# Side-chain edits in an antibody Fv directed at a HicA-family toxin

An isoleucine on an accessible β-strand distinguished the site, offering a binder both a nonpolar side chain and a backbone free to form hydrogen bonds. It belonged to the target, a HicA-family addiction module toxin from the Parcubacteria group. All structures and effects on binding described here came from computational prediction rather than laboratory tests.

Target sequence: MKPAEMLRVLLKAGFVIIRTRGSHILLRHPVTKRATTVLMHSGDLYRRTIANTLKQAGLPVKEFLRLLKH

Starting Fv: VH: QVQLVQSGAEVKKPGSSVKVSCKASGGFFSKQLISWVRQAPGQGLEWMGGIYAGFGIINYAQKFQGRVTITADESTSTAYMELSSLRSEDTAVYYCARGDNLDDDDDEYYYYALDIWGQGTTVTVSS VL: QSALTQPASVSASPGQSITISCTGTSSSNIDYDYVSWYQQHPGKAPKLLIFDVNKRPSGVSHRFSGSKSGNTASLTISGLQAEDEADYYCSSLAVYNKIVFGTGTKVTVL

Structure prediction before any mutation:
Amino acid sequence: MKPAEMLRVLLKAGFVIIRTRGSHILLRHPVTKRATTVLMHSGDLYRRTIANTLKQAGLPVKEFLRLLKH
Amino acid sequence: QVQLVQSGAEVKKPGSSVKVSCKASGGFFSKQLISWVRQAPGQGLEWMGGIYAGFGIINYAQKFQGRVTITADESTSTAYMELSSLRSEDTAVYYCARGDNLDDDDDEYYYYALDIWGQGTTVTVSS
Amino acid sequence: QSALTQPASVSASPGQSITISCTGTSSSNIDYDYVSWYQQHPGKAPKLLIFDVNKRPSGVSHRFSGSKSGNTASLTISGLQAEDEADYYCSSLAVYNKIVFGTGTKVTVL
């Protein structure tokens, strides 16, 4: 999974881009107040990085998989 | 010294389209989030949409969905806003604006805090 | 329509303080931690005064301050001066990367 795909899922989940610093993108959900960061690079995301991003976002894996497909 | 320079005033007929350009000077176009904001005479500010070309993100206000197209050309550091099916209520000043950054050392860009504004482009729609 | 409501006008004499409110509805999906305030003089582009509720960009007078409580953000102008006569707009982020502007407030210096 590429960083750009994770970014698109988070936007579909209602997160908004707050700011960027270099290749780091800070996102926050206006309702849940959860925040997470995506590092934009050319390689695939490690499984642990995906898991940590979803945990920080408060996004259940089931919902993540649903948004990824649709 | 970042500047946003917009194309000149336009007079249009109802049913036509207008395309406004916004050229960024300074070396940071790929990191810019360019927003388009309009203001009808005697009225408030109205966000139309925005583009973050570096991430392929384009967002539109629901009111303008289907009538507005926002694009960017990184090779010329220029963003564009095209509004179609023009009506008299589209008569307004159209601004481009971007979120500013901290100093060069921090390289931080804010999406929502529009610090740098173009000069505005007056579009008049009359029959 | 706008999800952020401001009073249409506020007036006071030089040296006084004024406060402009910016109130969202309970059903709005607005992040009240990311409220900005803009000043606009006639014929000019807006100028950013406040971001992140209460932060001033470099070069903005300390007479401008911001705060929030619940679904309401506030801009306070202390020591009101003639050049403060302008229109003022709040803005914030909403879900799906949307920016929302408030309805605007005309400040008159008596």

Residues were numbered sequentially along each chain, with H: and L: marking the binder's heavy and light chains and target residues left unprefixed.

In the starting model, CDR-H3 paired with the backbone of that isoleucine, Ile18, and of Thr20, while H:Glu108 formed salt bridges with Arg19 and Arg21. CDR-H2 covered Leu7, Leu11, Ile25 and Met40, and the light chain gathered around Val16, Arg28 and Pro30. Each variant was built on, and compared with, the best design so far, termed the incumbent.

## H:p.Tyr112Thr and L:p.Asp33Glu

Together, H:p.Tyr112Thr and L:p.Asp33Glu were predicted to be favorable for binding. The smaller threonine in CDR-H3 still lay against Ile18, which neighboring H:Tyr111 now also covered. In CDR-L1, the longer glutamate gave up the salt bridge to Arg28, while L:Asp31 settled against that arginine. The neighbors may have fitted better, but neither edit could be credited alone. Both were carried forward.

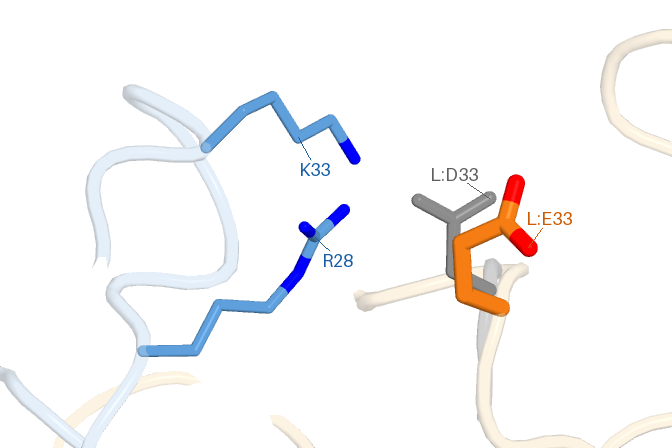
L:p.Asp33Glu beside Arg28 and Lys33, with the old side chain gray, the new one orange and target residues blue. Here and below, any dashes link polar atoms that lie close in one sampled model; the text goes by what most predictions agree on, which may be fewer bonds.

## L:p.Leu93Pro

The L:p.Leu93Pro variant gained predicted affinity. Leucine had rested on Val16, whereas proline only grazed it, and L:Asn97 picked up contact with Leu11. Because proline restricts the backbone, the benefit may have come from the shape of CDR-L3. This variant became the incumbent.

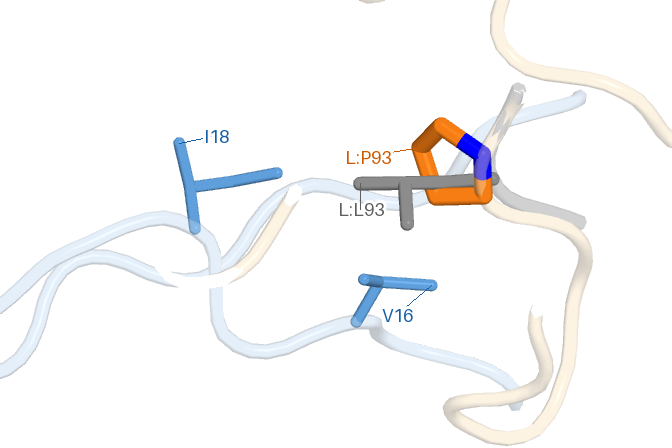
L:p.Leu93Pro with Val16 and Ile18.

## H:p.Asp106Tyr, H:p.Thr112Phe, L:p.Pro93Trp and L:p.Asn97Tyr

With H:p.Asp106Tyr, H:p.Thr112Phe, L:p.Pro93Trp and L:p.Asn97Tyr, expected affinity decreased sharply. The replaced residues had supplied a salt bridge to Arg21, contacts with Ile18 and Leu11, and a hydrogen bond to the Ile17 backbone. The variant could not be placed reliably on the target, so crowding by the aromatic rings remained a conjecture. The incumbent stood.

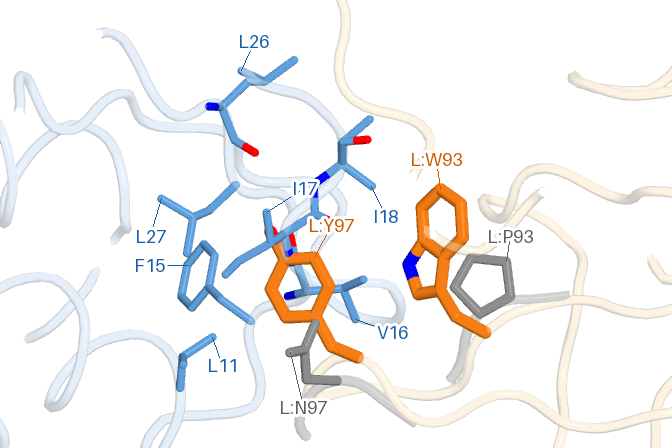
L:p.Asn97Tyr and L:p.Pro93Trp overlaid on the earlier pose, near Leu11, Val16, Ile17 and Ile18.

## H:p.Lys31Arg

H:p.Lys31Arg gave essentially no change in predicted binding. Lysine and arginine both merely brushed Gly22, suggesting that this CDR-H1 position was peripheral. H:Phe55 gained contact with Leu7 without evident benefit, and the edit was not kept.

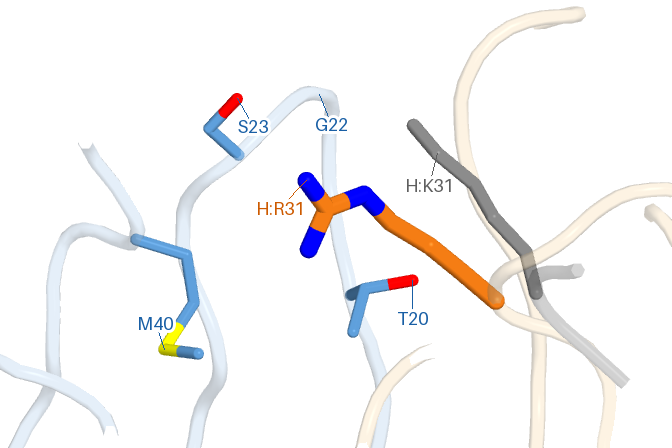
H:p.Lys31Arg near Thr20, Gly22, Ser23 and Met40.

## H:p.Leu102Tyr and H:p.Tyr111Phe

The form carrying H:p.Leu102Tyr and H:p.Tyr111Phe performed worse than the incumbent in the prediction. H:Tyr111 had lain along Ile17 through Thr20 and hydrogen-bonded to Thr20. Phenylalanine, lacking the hydroxyl, retained only the Ile17 contact and the backbone bond to Ile18. That loss may have contributed, although an indirect effect of H:Tyr102, which like the leucine made no lasting target contact, was not excluded. The pair was dropped.

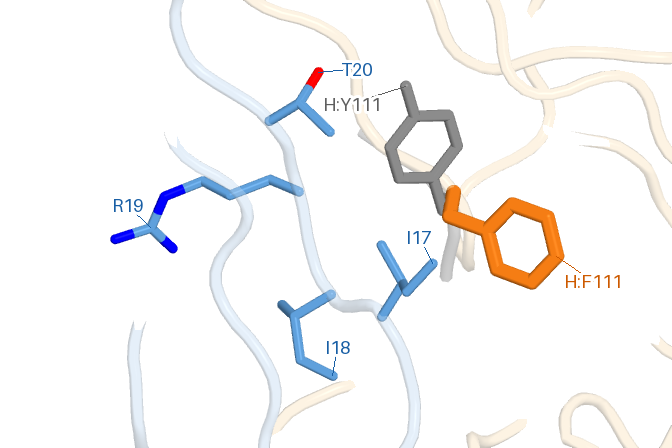
H:p.Tyr111Phe along Ile17, Ile18, Arg19 and Thr20.

## L:p.Tyr96Gln

According to the structural model, L:p.Tyr96Gln decreased binding. Glutamine preserved the backbone hydrogen bond from CDR-L3 to Gly14 but lost the close fit against that residue. Glycine leaves its backbone exposed, and a flat ring probably covered it better than a flexible polar chain. Tyrosine was retained.

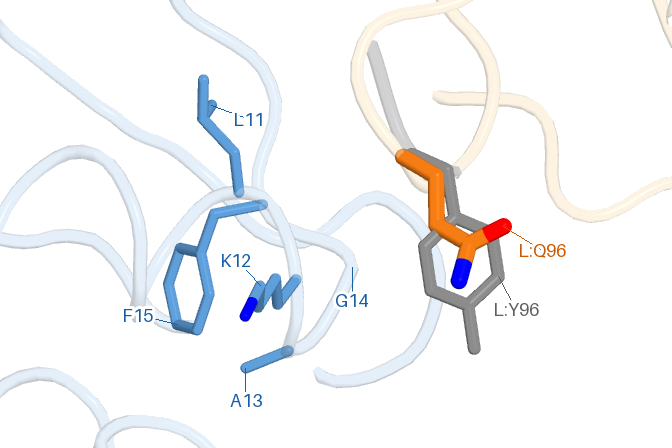
L:p.Tyr96Gln beside the target segment from Leu11 to Phe15.

## H:p.Asp106Ser

H:p.Asp106Ser was computed to be neutral for binding. The CDR-H3 aspartate had formed a salt bridge with Arg21, whereas serine made no persistent contact. Exposed ion pairs often contribute little because water competes for both charges, which may have applied here. The incumbent was unchanged.

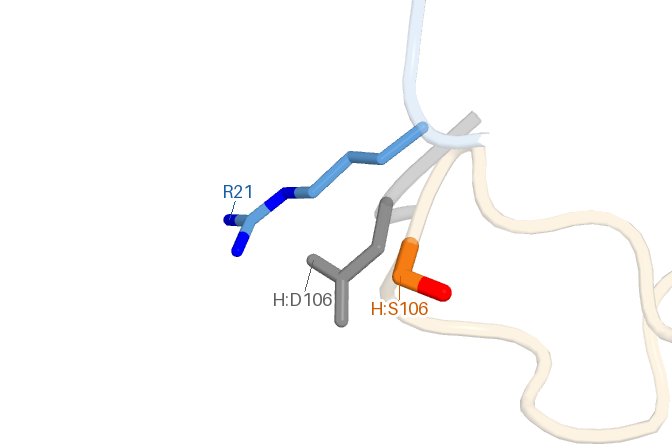
H:p.Asp106Ser with Arg21.

## H:p.Tyr52Val and H:p.Tyr111Phe

The variant combining H:p.Tyr52Val and H:p.Tyr111Phe lost predicted affinity. In CDR-H2, valine scarcely reached Ile17, on which the tyrosine had rested, and H:Ile57 lost contact with Leu11. H:Phe111 held Ile17 and Ile18 but no longer engaged Arg19 or Thr20. Thinner coverage of the strand was a plausible cause, and the variant was set aside.

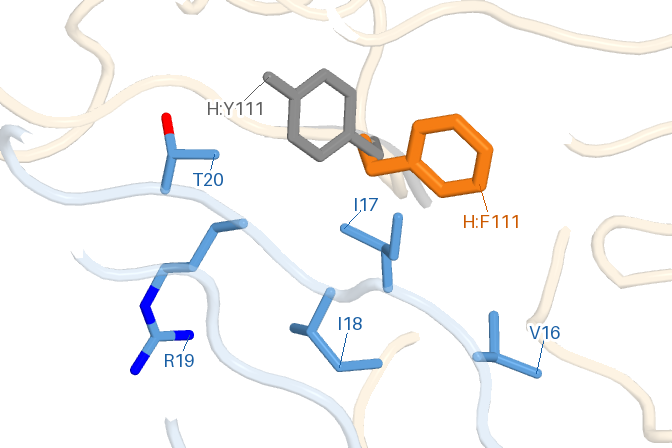
H:p.Tyr111Phe beside the strand from Val16 to Thr20.

## H:p.Phe55Tyr, L:p.Tyr34Ile, L:p.Ala94Phe and L:p.Val95Tyr

After H:p.Phe55Tyr, L:p.Tyr34Ile, L:p.Ala94Phe and L:p.Val95Tyr, modelled affinity fell steeply. In the incumbent, H:Phe55 had met Thr20 and Ile25, L:Tyr34 had spanned Ile18 and Arg28, and L:Val95 had rested on Pro30, which L:Ala94 lightly touched. No dependable arrangement of the new complex emerged. Removing one ring while adding two near Pro30 may have spoiled the fit, but no edit was isolated, and none was kept.

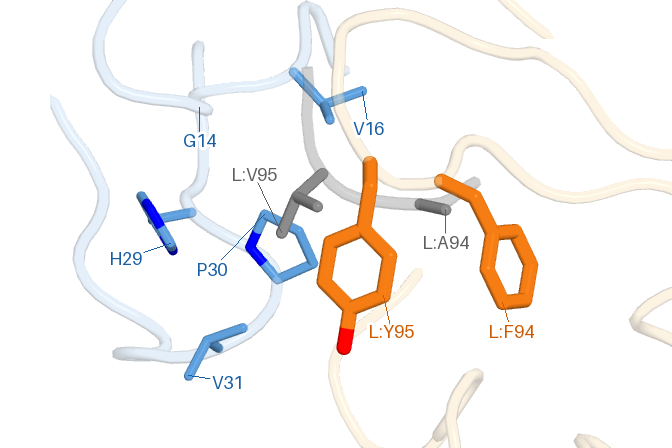
L:p.Val95Tyr and L:p.Ala94Phe near Gly14, Val16, His29, Pro30 and Val31.

## L:p.Asp31Trp

L:p.Asp31Trp made a worse predicted binder. Tryptophan maintained contact with Arg28 and Pro30 and added His29, but forfeited the salt bridge to Arg28. Neither the larger surface nor a new hydrogen bond from L:Tyr34 to Arg28 appeared to make up for the charge. Aspartate stayed.

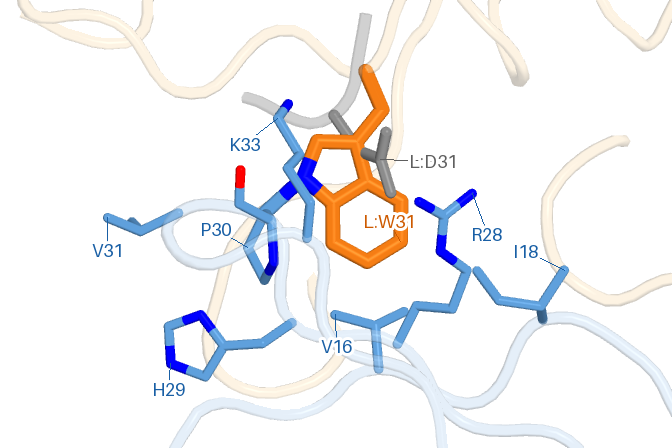
L:p.Asp31Trp with target residues including Arg28, His29 and Pro30.

## H:p.Tyr52Arg, H:p.Asp107Glu, H:p.Tyr110Trp and L:p.Tyr96Arg

The form with H:p.Tyr52Arg, H:p.Asp107Glu, H:p.Tyr110Trp and L:p.Tyr96Arg was predicted to perform far worse than the incumbent. The original residues had engaged Ile17, Gly22, Arg19 and Gly14, respectively, but the variant's position was too uncertain to assign contacts. Adding arginines opposite an already basic surface may have been costly, as may losing the ring over Gly14. All four edits were discarded.

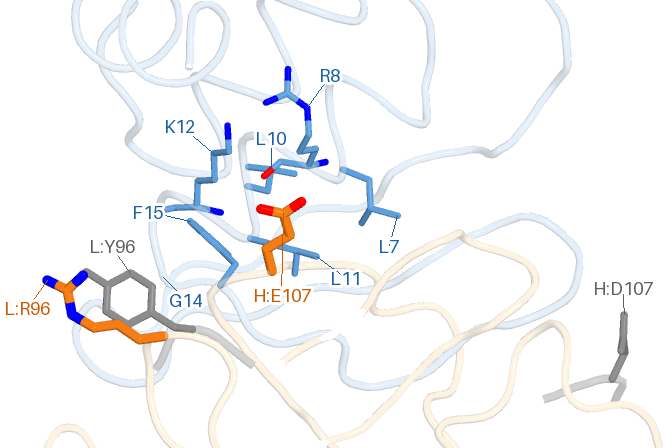
L:p.Tyr96Arg and H:p.Asp107Glu overlaid on the earlier pose, with target residues including Arg8, Leu11, Lys12 and Gly14.

## H:p.Lys31Thr, H:p.Ile57Pro, L:p.Val95Asn and L:p.Asn97Met

In the model, H:p.Lys31Thr, H:p.Ile57Pro, L:p.Val95Asn and L:p.Asn97Met greatly decreased binding. H:Thr31 remained marginal, H:Pro57 lost the isoleucine's hold on Leu7 and Leu11, and L:Asn95 met Gly14 instead of Pro30. L:Met97 touched Leu11 and Ile17 but lacked the asparagine's hydrogen bond to the Ile17 backbone. H:Tyr111 also lost its Ile18 packing and Thr20 bond. The damage seemed widely distributed, and the incumbent remained.

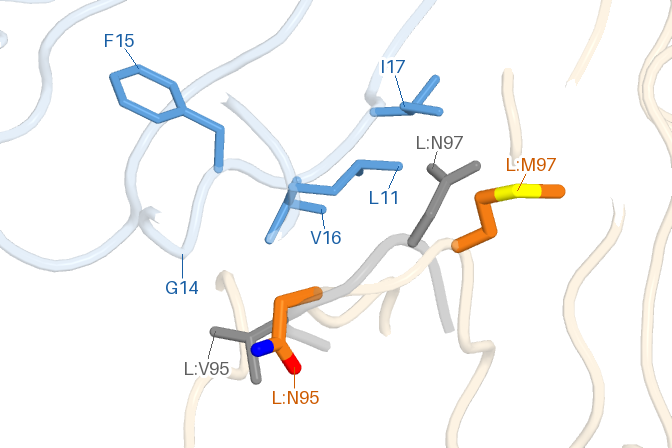
L:p.Val95Asn and L:p.Asn97Met near Leu11 and Gly14 through Ile17, with the old binder overlaid on the new pose.

## H:p.Leu33Gly and H:p.Asp104Pro

H:p.Leu33Gly and H:p.Asp104Pro were jointly unfavorable for predicted binding. Neither position, in CDR-H1 and CDR-H3 respectively, touched the target consistently before or after. Nevertheless, H:Asp107 lost its backbone bond to Gly22, H:Tyr110 its contact with Arg19, and H:Tyr111 its packing against Ile18. Glycine and proline alter backbone flexibility and may have displaced CDR-H3. Neither was adopted.

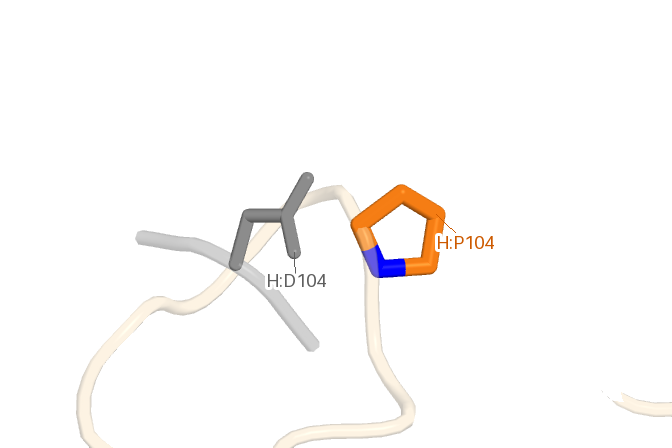
H:p.Asp104Pro, with the old binder overlaid on the new pose and no target residue near enough to draw.

## H:p.Tyr111Asp

The H:p.Tyr111Asp variant lost computed affinity. Aspartate kept the Ile17 contact and the backbone bond to Ile18, and hydrogen-bonded to both the side chain and backbone of Thr20. However, the ring's packing across Ile18, Arg19 and Thr20 disappeared, and L:Lys55 came close to the like-charged Arg19. Hydrogen bonds apparently could not replace an aromatic surface, and the edit was rejected.

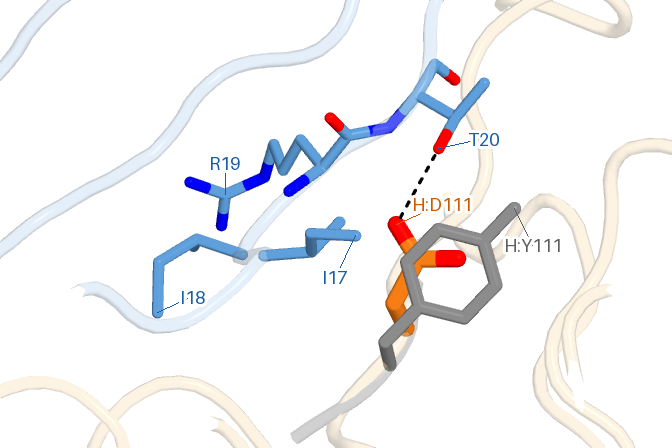
H:p.Tyr111Asp along Ile17 through Thr20.

## H:p.Tyr52Val, H:p.Asp100Gly, H:p.Tyr111Phe and L:p.Ile30Val

With H:p.Tyr52Val, H:p.Asp100Gly, H:p.Tyr111Phe and L:p.Ile30Val, expected affinity increased. H:Val52 lost contact with Ile17, and H:Tyr110 with Arg19. H:Phe111 lacked the tyrosine's Thr20 hydrogen bond and Ile18 packing, but covered Ile17, Arg19 and Thr20 and stayed paired with the Ile18 backbone. L:Asn97 gained a backbone bond to Phe15. H:Phe55 reached Met40, although it had also done so in several unsuccessful variants.

Because H:p.Tyr52Val and H:p.Tyr111Phe had been unfavorable as a pair in the same incumbent, the reversal depended on H:p.Asp100Gly, L:p.Ile30Val or both. Their own contacts did not explain it: the first position had no stable target contact, and the second only skimmed Pro30, before and after. Glycine may have let CDR-H3 settle differently. All four edits were carried forward.

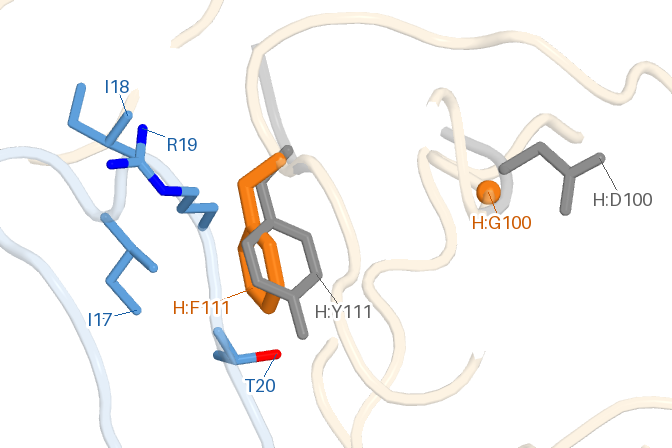
H:p.Tyr111Phe and H:p.Asp100Gly with Ile17 through Thr20.

## H:p.Asp106Ser in the new incumbent

H:p.Asp106Ser again produced no appreciable change in predicted binding. In this background the aspartate had already lost steady contact with the target, and serine added none. H:Phe111 drew away from Arg19 at no evident cost. The edit was not kept.

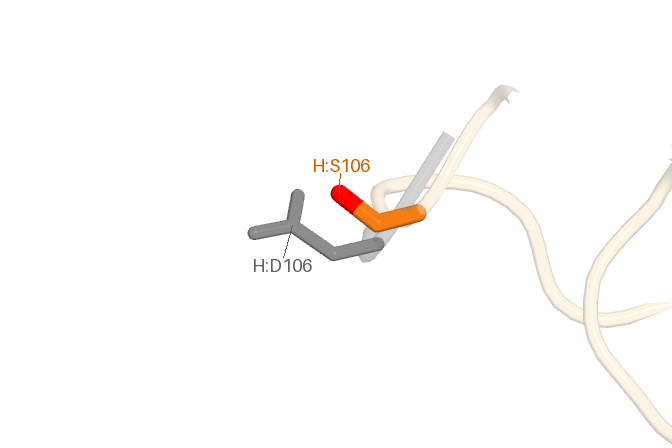
H:p.Asp106Ser, with no target residue close enough to show.

## The final design and the preferences of the site

The best design overall carried H:p.Tyr52Val, H:p.Asp100Gly, H:p.Tyr111Phe, H:p.Tyr112Thr, L:p.Ile30Val, L:p.Asp33Glu and L:p.Leu93Pro. It was predicted to bind far better than the starting Fv, and its interface was modelled with confidence.

Final Fv: VH: QVQLVQSGAEVKKPGSSVKVSCKASGGFFSKQLISWVRQAPGQGLEWMGGIVAGFGIINYAQKFQGRVTITADESTSTAYMELSSLRSEDTAVYYCARGGNLDDDDDEYYFTALDIWGQGTTVTVSS VL: QSALTQPASVSASPGQSITISCTGTSSSNVDYEYVSWYQQHPGKAPKLLIFDVNKRPSGVSHRFSGSKSGNTASLTISGLQAEDEADYYCSSPAVYNKIVFGTGTKVTVL

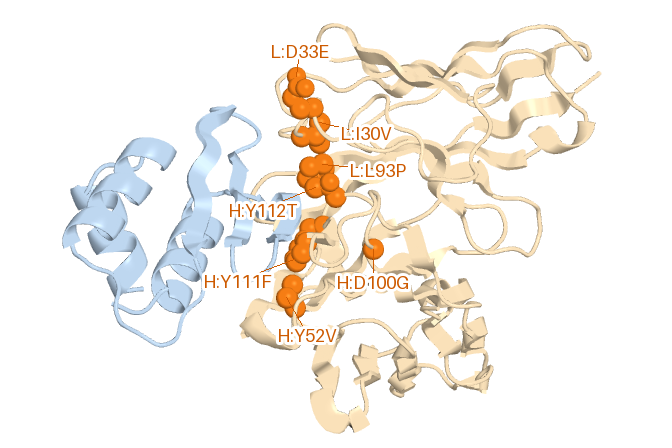
The whole final complex, with the target pale blue, the binder pale orange and side chains that differ from the start as orange spheres.

The predictions favored a binder that followed the target's accessible strand, with H:Tyr109 and H:Phe111 bonded to the backbone of Thr20 and Ile18, and L:Asn97 to that of Phe15 and Ile17. An aromatic ring suited position H:111, although the choice between tyrosine and phenylalanine appeared to depend on accompanying edits. Tyrosine suited L:96 over Gly14, while compact residues sufficed at H:112 and L:93.

Around this core, the favored design kept nonpolar H:Phe55 and H:Ile57 on the hydrophobic patch, L:Val95 on Pro30, and the ring of L:Tyr34 across Ile18 and Arg28. Acidic residues faced the arginines, but their value differed: L:Asp31 appeared to matter, H:Asp106 was dispensable, and H:Glu108 was never varied. The predictions argued against replacing the rings at H:111 and L:96 with polar side chains, trading the charge at L:31 for bulk, or introducing several large residues into the interface at once.